# Tuning a minibinder against an EthD domain-containing protein

The starting design is a 90-residue minibinder that lays the edge of its β-sheet alongside a strand of its target, an EthD domain-containing protein from Sphingopyxis macrogoltabida. All structures and outcomes here come from computational prediction rather than measurement, and real binding may differ.

Target sequence: MPNERGTVVIVSKLIVLSNPVEGKEDEFNKWYDQQHVPDIMRVPGVVGAQRFRGGAGTKSGVGSFRYLAIFDIESPEPGLVVDEIMRRSGTDEMPRSDAISSTRFAMLYEPIGNRLEKA

Starting binder sequence: MLGPYRIEEESDRKGSLRILVTYTDPDDGSSAKAYVDFDPDGELVSIIQSNLDGASFIDTFGEDLDLDNLDLDPIARELVEIALERFRSR

A model of the two together, with the target as the first chain:
């Protein structure tokens, strides 16, 4: 975990919440998997990605999101990685799909404490 | 109330415009940003905004984007209004 070059490497998580447009969930997932994740993974400092869907009964709407994406960020300044994702969003480097609902939220979390694994 | 802002513009070949407004806190160097996008017809189509902590952003986009319906904190709203004023004065 500690970097080998004398700089502390922060392993952070970018949590992204979003919804498909009603009736376009298959197109949303295709775009997300085939276009959006690769575009974000090209941003320097993004080192991993995993997508999740809410369980049965989760629905889209105000304050509710059916889809979660978690991006792993390794950077001494993870805020700058998020800044670059912001800058690219909506450009040719990171185009949007008509299938994503009009609002999404992204939140950066830094680790506190050690990762624990069951022995 | 907020201090000096940095305003940047970027346009593409098709006539779309992005206005970036950045506020930087003079005490600790943290910043908040808003990217405000207009299509070639001058219609507002996207707002991406962050808080001073720089750790979070909200991306809102699509046709009929309505600022009155957005839940923007005061800093984010001020940055967006600055971008709108810059656009109107072009």
């Amino acid at each position: 975990m500690p970097n080998e070059r004398g700089t502390v490497v922060i392993v952070s998580k970018l949590i992204v919440l979003s919804n498909p447009v009603e009736g376009k969930e298959d197109e949303f997932n295709k775009w997300y998997d085939q276009q959006h994740v690769p575009d974000i993974m090209r941003v320097p400092g993004v080192v991993g990605a995993q997508r999740f869907r809410g369980g049965a009964g989760t629905k889209s709407g105000v304050g509710s999101f059916r889809y979660l994406a978690i991006f792993d960020i390794e950077s001494p300044e993870p805020g700058l990685v998020v800044d670059e994702i912001m800058r690219r969003s909506g450009t040719d480097e990171m185009p949007r799909s008509d299938a994503i609902s009009s609002t999404r939220f992204a939140m950066l979390y830094e680790p506190i404490g050690n990762r624990l694994e069951k022995a | 109330m907020l201090g000096p802002y940095r305003i940047e513009e970027e346009s593409d070949r098709k006539g779309s415009l992005r206005i970036l407004v950045t506020y930087t806190d003079p005490d600790d160097g943290s910043s908040a940003k808003a990217y405000v996008d207009f299509d070639p017809d001058g219609e507002l189509v996207s707002i991406i905004q962050s808080n001073l902590d720089g750790a979070s952003f909200i991306d809102t986009f699509g046709e009929d984007l309505d600022l009155d319906n957005l839940d923007l904190d005061p800093i984010a709203r001020e940055l967006v209004e600055i971008a709108l004023e810059r656009f109107r004065s072009r």

The binder's fifth strand and the loop before it pair with the target, with A55, F57, D59 and F61 forming backbone hydrogen bonds to target L108, A106, R104 and S102, respectively. The face of the sheet covers a target helix, where binder Y35, I48, S50 and F57 surround target M86. Nearby, binder K33 forms a salt bridge with target D83, and binder R18 hydrogen-bonds to the backbone of target R87 and S89. Binder D59 pairs with target R96 and R104.

Each candidate is made from, and compared with, the best design so far, called the parent. Substitutions are always in the binder, and target residues are identified as such.

## The edge strand and its neighbors

The first candidate, Y35H/D59Q/F61M, ranks far lower than the starting design. Y35 lay against target M86 and R87, D59 bridged target R96 and R104, and F61 covered target R96 and I100. The candidate has no reliably predicted binding position, so its new contacts are unknown. Neutralizing an acid between arginines is a plausible cost, but the substitutions cannot be separated.

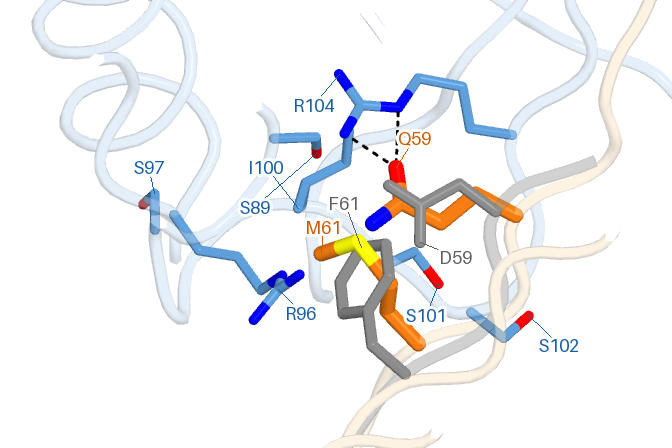
F61M and D59Q near target S89, R96, I100 and R104, with old side chains in gray, new ones in orange and target residues in blue. Throughout, dashed lines are the polar contacts of just the one model drawn; the discussion ignores those that don't recur across predictions.

With I58T/F61Q/D66N, predicted binding is improved, and this candidate becomes the parent. Q61 trades the phenyl ring's nonpolar contacts for hydrogen bonds to target R96 and the backbone of target S97, which may suit this largely polar loop. T58 touches target F105 as isoleucine did, and position 66, in a loop, has no lasting target contact. Binder T60 also gains a hydrogen bond to target T103, although a few nonpolar contacts elsewhere lapse.

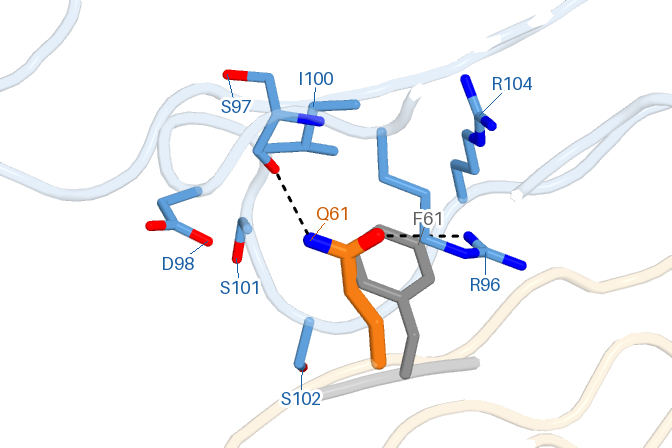
F61Q beside target R96, S97, I100 and S102.

D28S/A55D is predicted to stabilize the complex and is carried forward. Loop residue 28 stays clear of the target in either form. D55 keeps the backbone hydrogen bond to target L108 and now also rests against that residue. This small addition may help, but the contacts offer little further explanation.

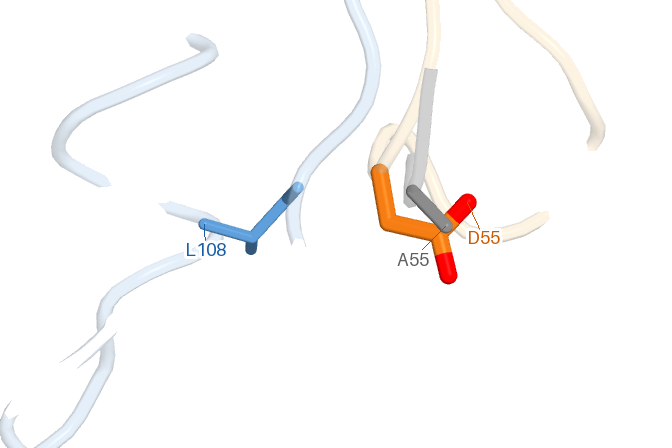
A55D beside target L108.

Q49V/D59E ranks higher and becomes the new parent. Position 49, in the fourth strand, only grazes target M86 before and after. E59 retains aspartate's salt bridges to target R96 and R104 and its hydrogen bond to target S89, while Q61 loses its hydrogen bond to target R96. The longer acid may reach its partners more comfortably, or valine may favor the strand. The contacts do not decide between these readings.

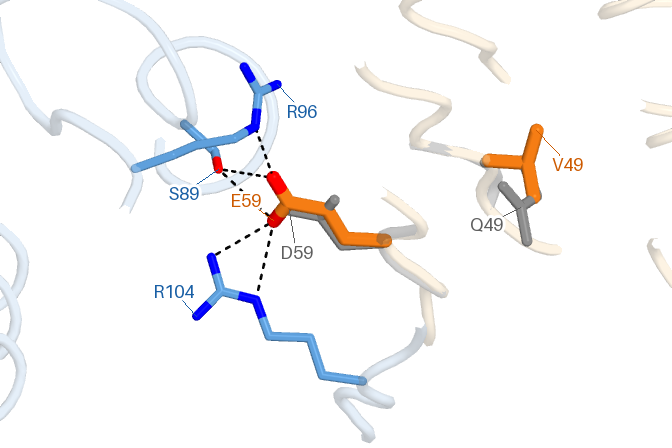
D59E and Q49V, shown with target S89, R96 and R104.

## The sheet face and the flanking loops

Predicted binding is sharply reduced by Y35R/D37M, both in the third strand. R35 exchanges tyrosine's contacts with target M86 and R87 for a hydrogen bond to the backbone of target S89. In the parent, D37 forms a salt bridge with target R96, whereas M37 lies against target G90 instead. Binder R18 also loses its hydrogen bonds to the target backbone. Removing an acid and adding a base probably suits this arginine-rich surface poorly, despite a new salt bridge between binder E10 and target R87.

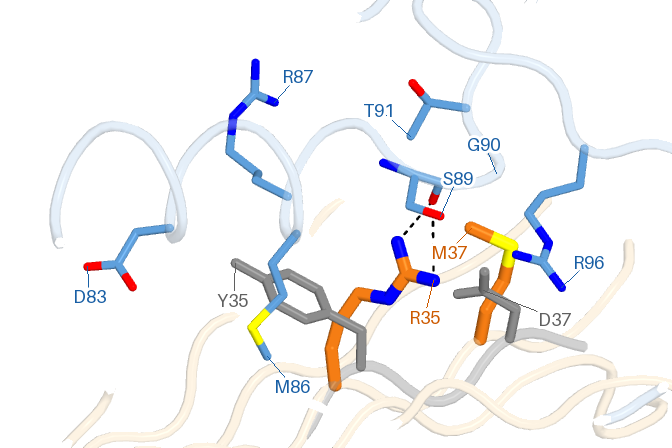
Y35R and D37M near target M86, R87, S89, G90 and R96.

D55H/T58E/Q61W is predicted to bind worse than the parent. H55 and E58 preserve the contacts with target L108 and F105. The large W61 ring spreads across target R96 and I100 through R104, but the hydrogen bond to target S97 disappears, as does the salt bridge from binder D37 to target R96. Broader contact may not make up for those polar interactions.

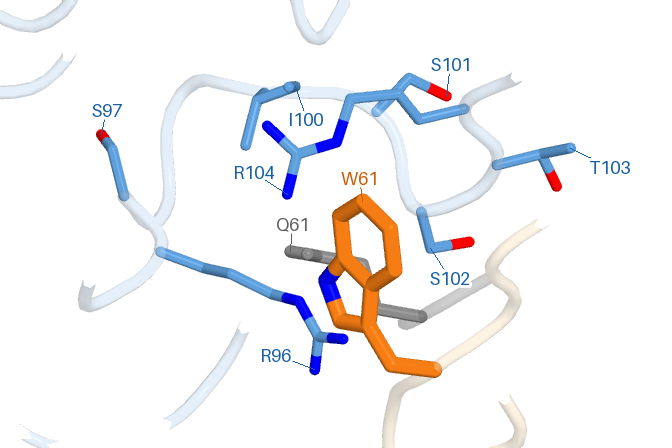
Q61W with target R96, S97 and I100 through R104.

R18E/Q61F is predicted to destabilize the complex greatly. In the second strand, E18 loses the hydrogen bonds that arginine made to the backbone of target R87 and S89, and acquires no stable partner. F61 restores the original ring contacts but gives up the bond to target S97. Binder D37 and T60 lose their links too. The reversal removes a like-charge pairing between R18 and target R96, but that relief appears insufficient.

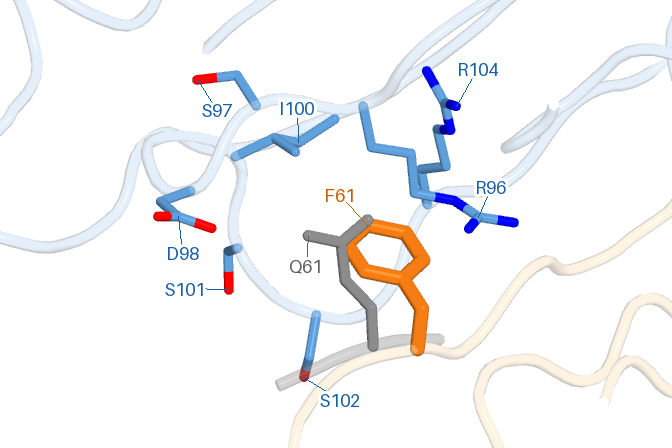
Q61F beside target R96, S97, I100 and S102.

With Y35L/S56A, predicted binding is essentially unchanged, and the parent is kept. L35 still touches target M86, though no longer target R87, and A56 meets target M107 as serine did. Binder K33 gains contact with target M86. In this combination, an aliphatic side chain seems an adequate substitute for the ring at 35.

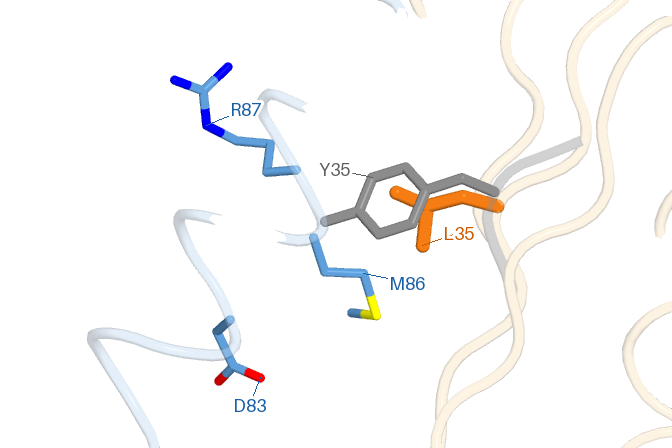
Y35L near target D83, M86 and R87.

The K33R/G54A candidate ranks lower. R33 maintains lysine's salt bridge with target D83, and loop residue 54 still only brushes target G79 and V82. The contacts do not explain the decline. One possibility is that the loop needs a backbone shape that glycine adopts more easily.

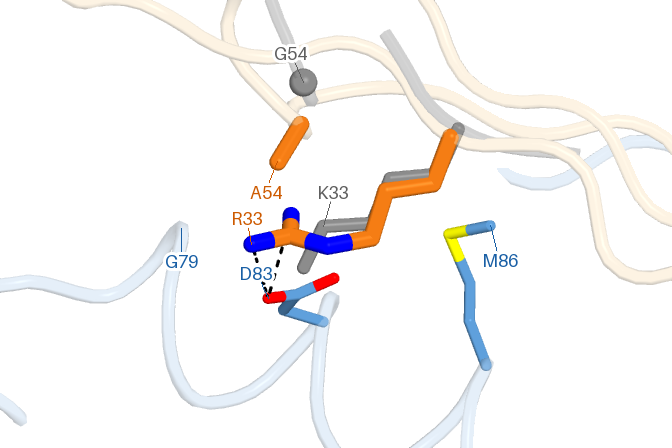
K33R and G54A near target G79, D83 and M86.

## Around target R96 and R104

D55V/E59T is predicted to bind much worse. V55 keeps the contacts with target L108. T59 keeps the backbone pairing with target R104, but this short, neutral residue loses the salt bridges to target R96 and R104 and the hydrogen bond to target S89. Those losses are the likely cause, and a new hydrogen bond from Q61 to target R104 does not appear to offset them.

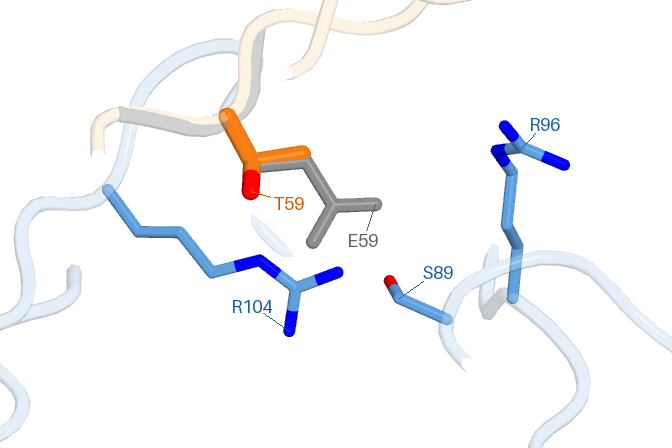
E59T with target S89, R96 and R104.

Y35E/E59D reduces predicted binding. E35 loses tyrosine's contact with target R87 and places a charge against the nonpolar target M86, probably a poor match. D59 retains the same partners as glutamate, and Q61 regains its hydrogen bond to target R96. The result is consistent with a preference for the longer acid at 59, but does not isolate one.

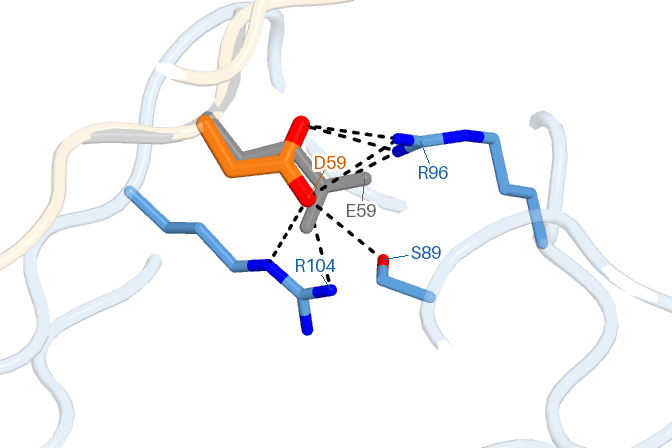
E59D beside target S89, R96 and R104.

D55A/E59D/Q61R ranks far below the parent. A55 keeps only the backbone bond to target L108, while D59 preserves the salt bridges. R61 replaces the hydrogen bond to target S97 with a salt bridge to target D98, but it also brings positive charge against target R96, which loses its pairing with binder D37. Disturbing that arginine may add to the cost of reversing substitutions from earlier improved candidates.

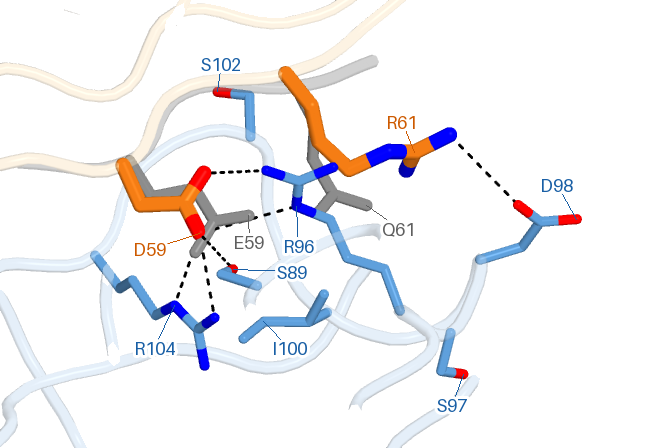
E59D and Q61R near target R96, S97, D98 and R104.

G54A/E59K is predicted to destabilize the complex severely. A54, like glycine, only skims the target helix. K59 still hydrogen-bonds to target S89 and pairs with the strand, but now presents a positive charge to target R96 and R104. Binder S46 also loses a hydrogen bond to target R96. Repulsion in place of attraction is the most natural explanation, although A54 may contribute.

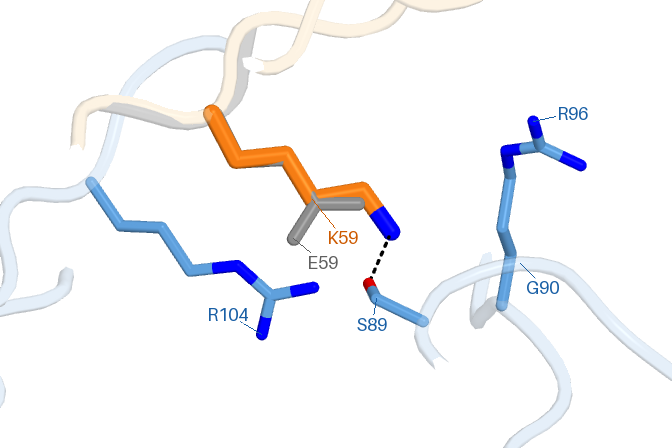
E59K with target S89, G90, R96 and R104.

L17I/S46A is predicted to bind better and takes over as the parent. Position 17, in the second strand, has no persistent target contact with either side chain. In the fourth strand, A46 gives up serine's hydrogen bond to target R96 but still lies against it. That bond therefore seems dispensable, perhaps because D37 and E59 already engage the arginine. The gain itself is not evident from the contacts and could come from isoleucine's preference for strands.

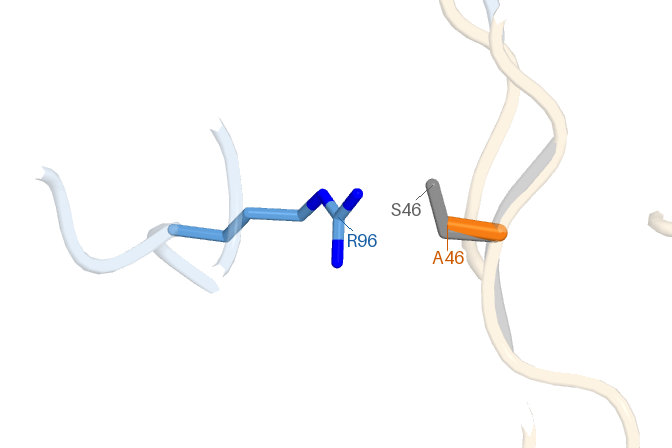
S46A beside target R96.

For D37N/E59K, predicted binding is greatly reduced. N37 is similar in size to aspartate but uncharged, and it loses contact with target R96. K59 again forfeits the salt bridges and sits near the like-charged target R104, while A46 and T58 lose their target contacts. Both acidic partners of target R96 are gone, which probably accounts for much of the fall.

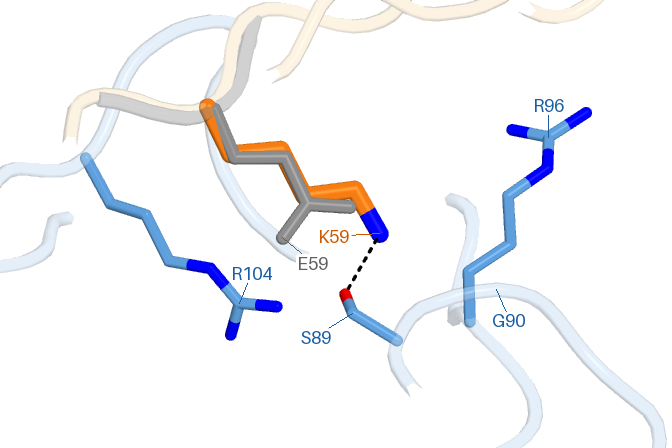
E59K near target S89, G90, R96 and R104.

## The loop at target L108 and the paired strand

D37W/D55Y ranks much lower. Y55 keeps the contacts with target L108 and reaches on to hydrogen-bond with target E110. W37, however, replaces the salt bridge to target R96 with only glancing contacts, and binder R18 loses its bond to target S89. Every candidate that replaces D37 fares badly, suggesting that its charge matters, although it is never changed alone.

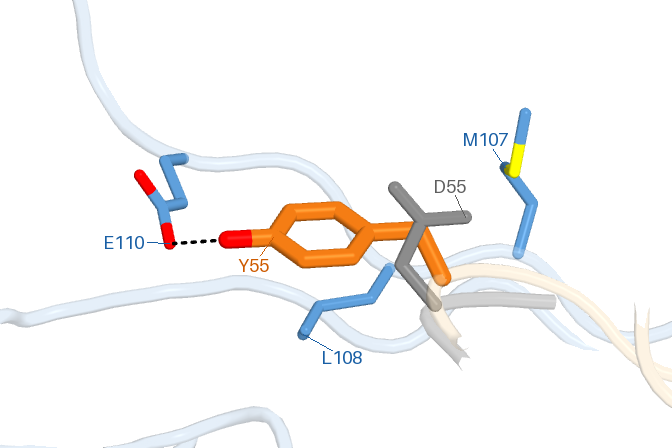
D55Y with target M107, L108 and E110.

R18S/D55E is predicted to bind far worse. S18 is too short to reproduce arginine's hydrogen bonds to the backbone of target R87 and S89. E55 retains its charge and its backbone bond to target L108, but no longer nestles against that residue. Together with the R18E candidate, this suggests that a long hydrogen-bond donor is valuable at 18.

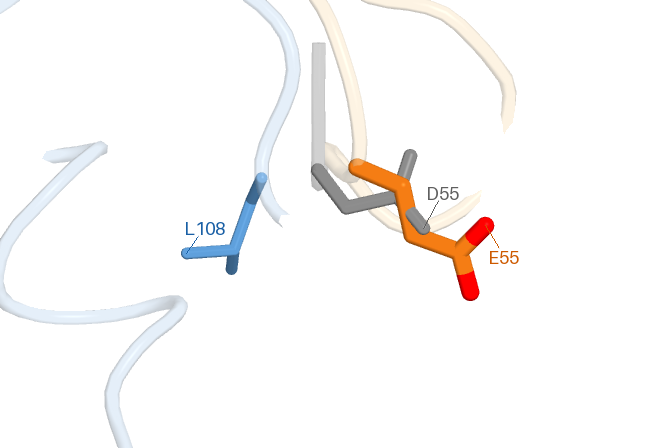
D55E beside target L108.

I48V/F57L is predicted to destabilize the complex. V48 still touches target M86. F57 in the parent fits among target V82, I85, M86 and A106, whereas L57 reaches only target V82 and M86, while keeping the backbone pairing. Binder S56 also loses contact with target M107. The smaller side chains probably leave this hydrophobic patch underfilled.

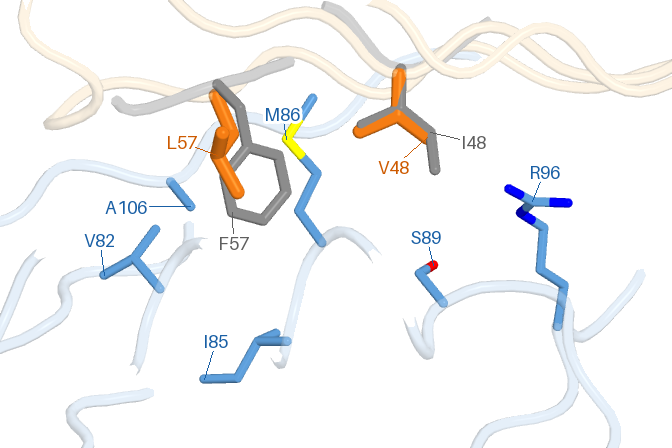
F57L and I48V near target V82, I85, M86 and A106.

T58R/T60S leaves predicted binding about the same, so the parent stays. R58 keeps the contact with target F105 and extends to target T103. S60 loses threonine's contact with target S102, but preserves the hydrogen bond to target T103. These side chains point to the opposite face of the sheet from 57 and 59, where there may be more freedom.

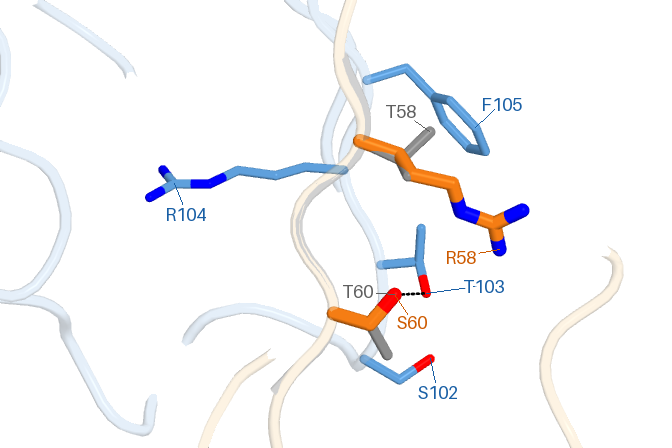
T58R and T60S with target S102, T103, R104 and F105.

## The complete interface

The best design overall is the L17I/S46A candidate, which carries L17I/D28S/S46A/Q49V/A55D/I58T/D59E/F61Q/D66N relative to the start. It ranks far higher than the starting design, and its interface is predicted with confidence.

Final binder sequence: MLGPYRIEEESDRKGSIRILVTYTDPDSGSSAKAYVDFDPDGELVAIIVSNLDGDSFTETQGEDLNLDNLDLDPIARELVEIALERFRSR

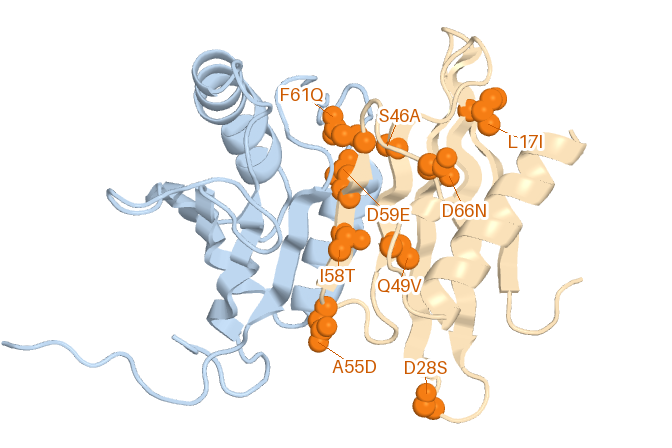
The final complex, with the target in pale blue, the binder in pale orange and side chains that differ from the start as orange spheres.

Because the substitutions come in groups, preferences at single positions remain inferences. The predictions favor a binder that pairs its backbone with target S102 through L108 and covers the adjacent helix with nonpolar side chains. These include phenylalanine at 57, isoleucine at 48, and tyrosine or leucine at 35, all around target M86.

Target R96 and R104 call for acids, with aspartate favored at binder position 37 and glutamate at 59, and a small alanine suffices at 46. The predictions also favor arginine at 18 for the backbone of target R87 and S89, lysine at 33 for target D83, and glutamine at 61 for the backbone of target S97. Glycine at 54 and aspartate at 55 are the best-supported choices in the loop, while 56, 58 and 60 allow some variation.

The changes to avoid, according to the predictions, are neutralizing or reversing either acid at 37 or 59, replacing R18, putting a charge at 35, shrinking the side chains at 48 and 57, and trading Q61 for a bulky or basic residue.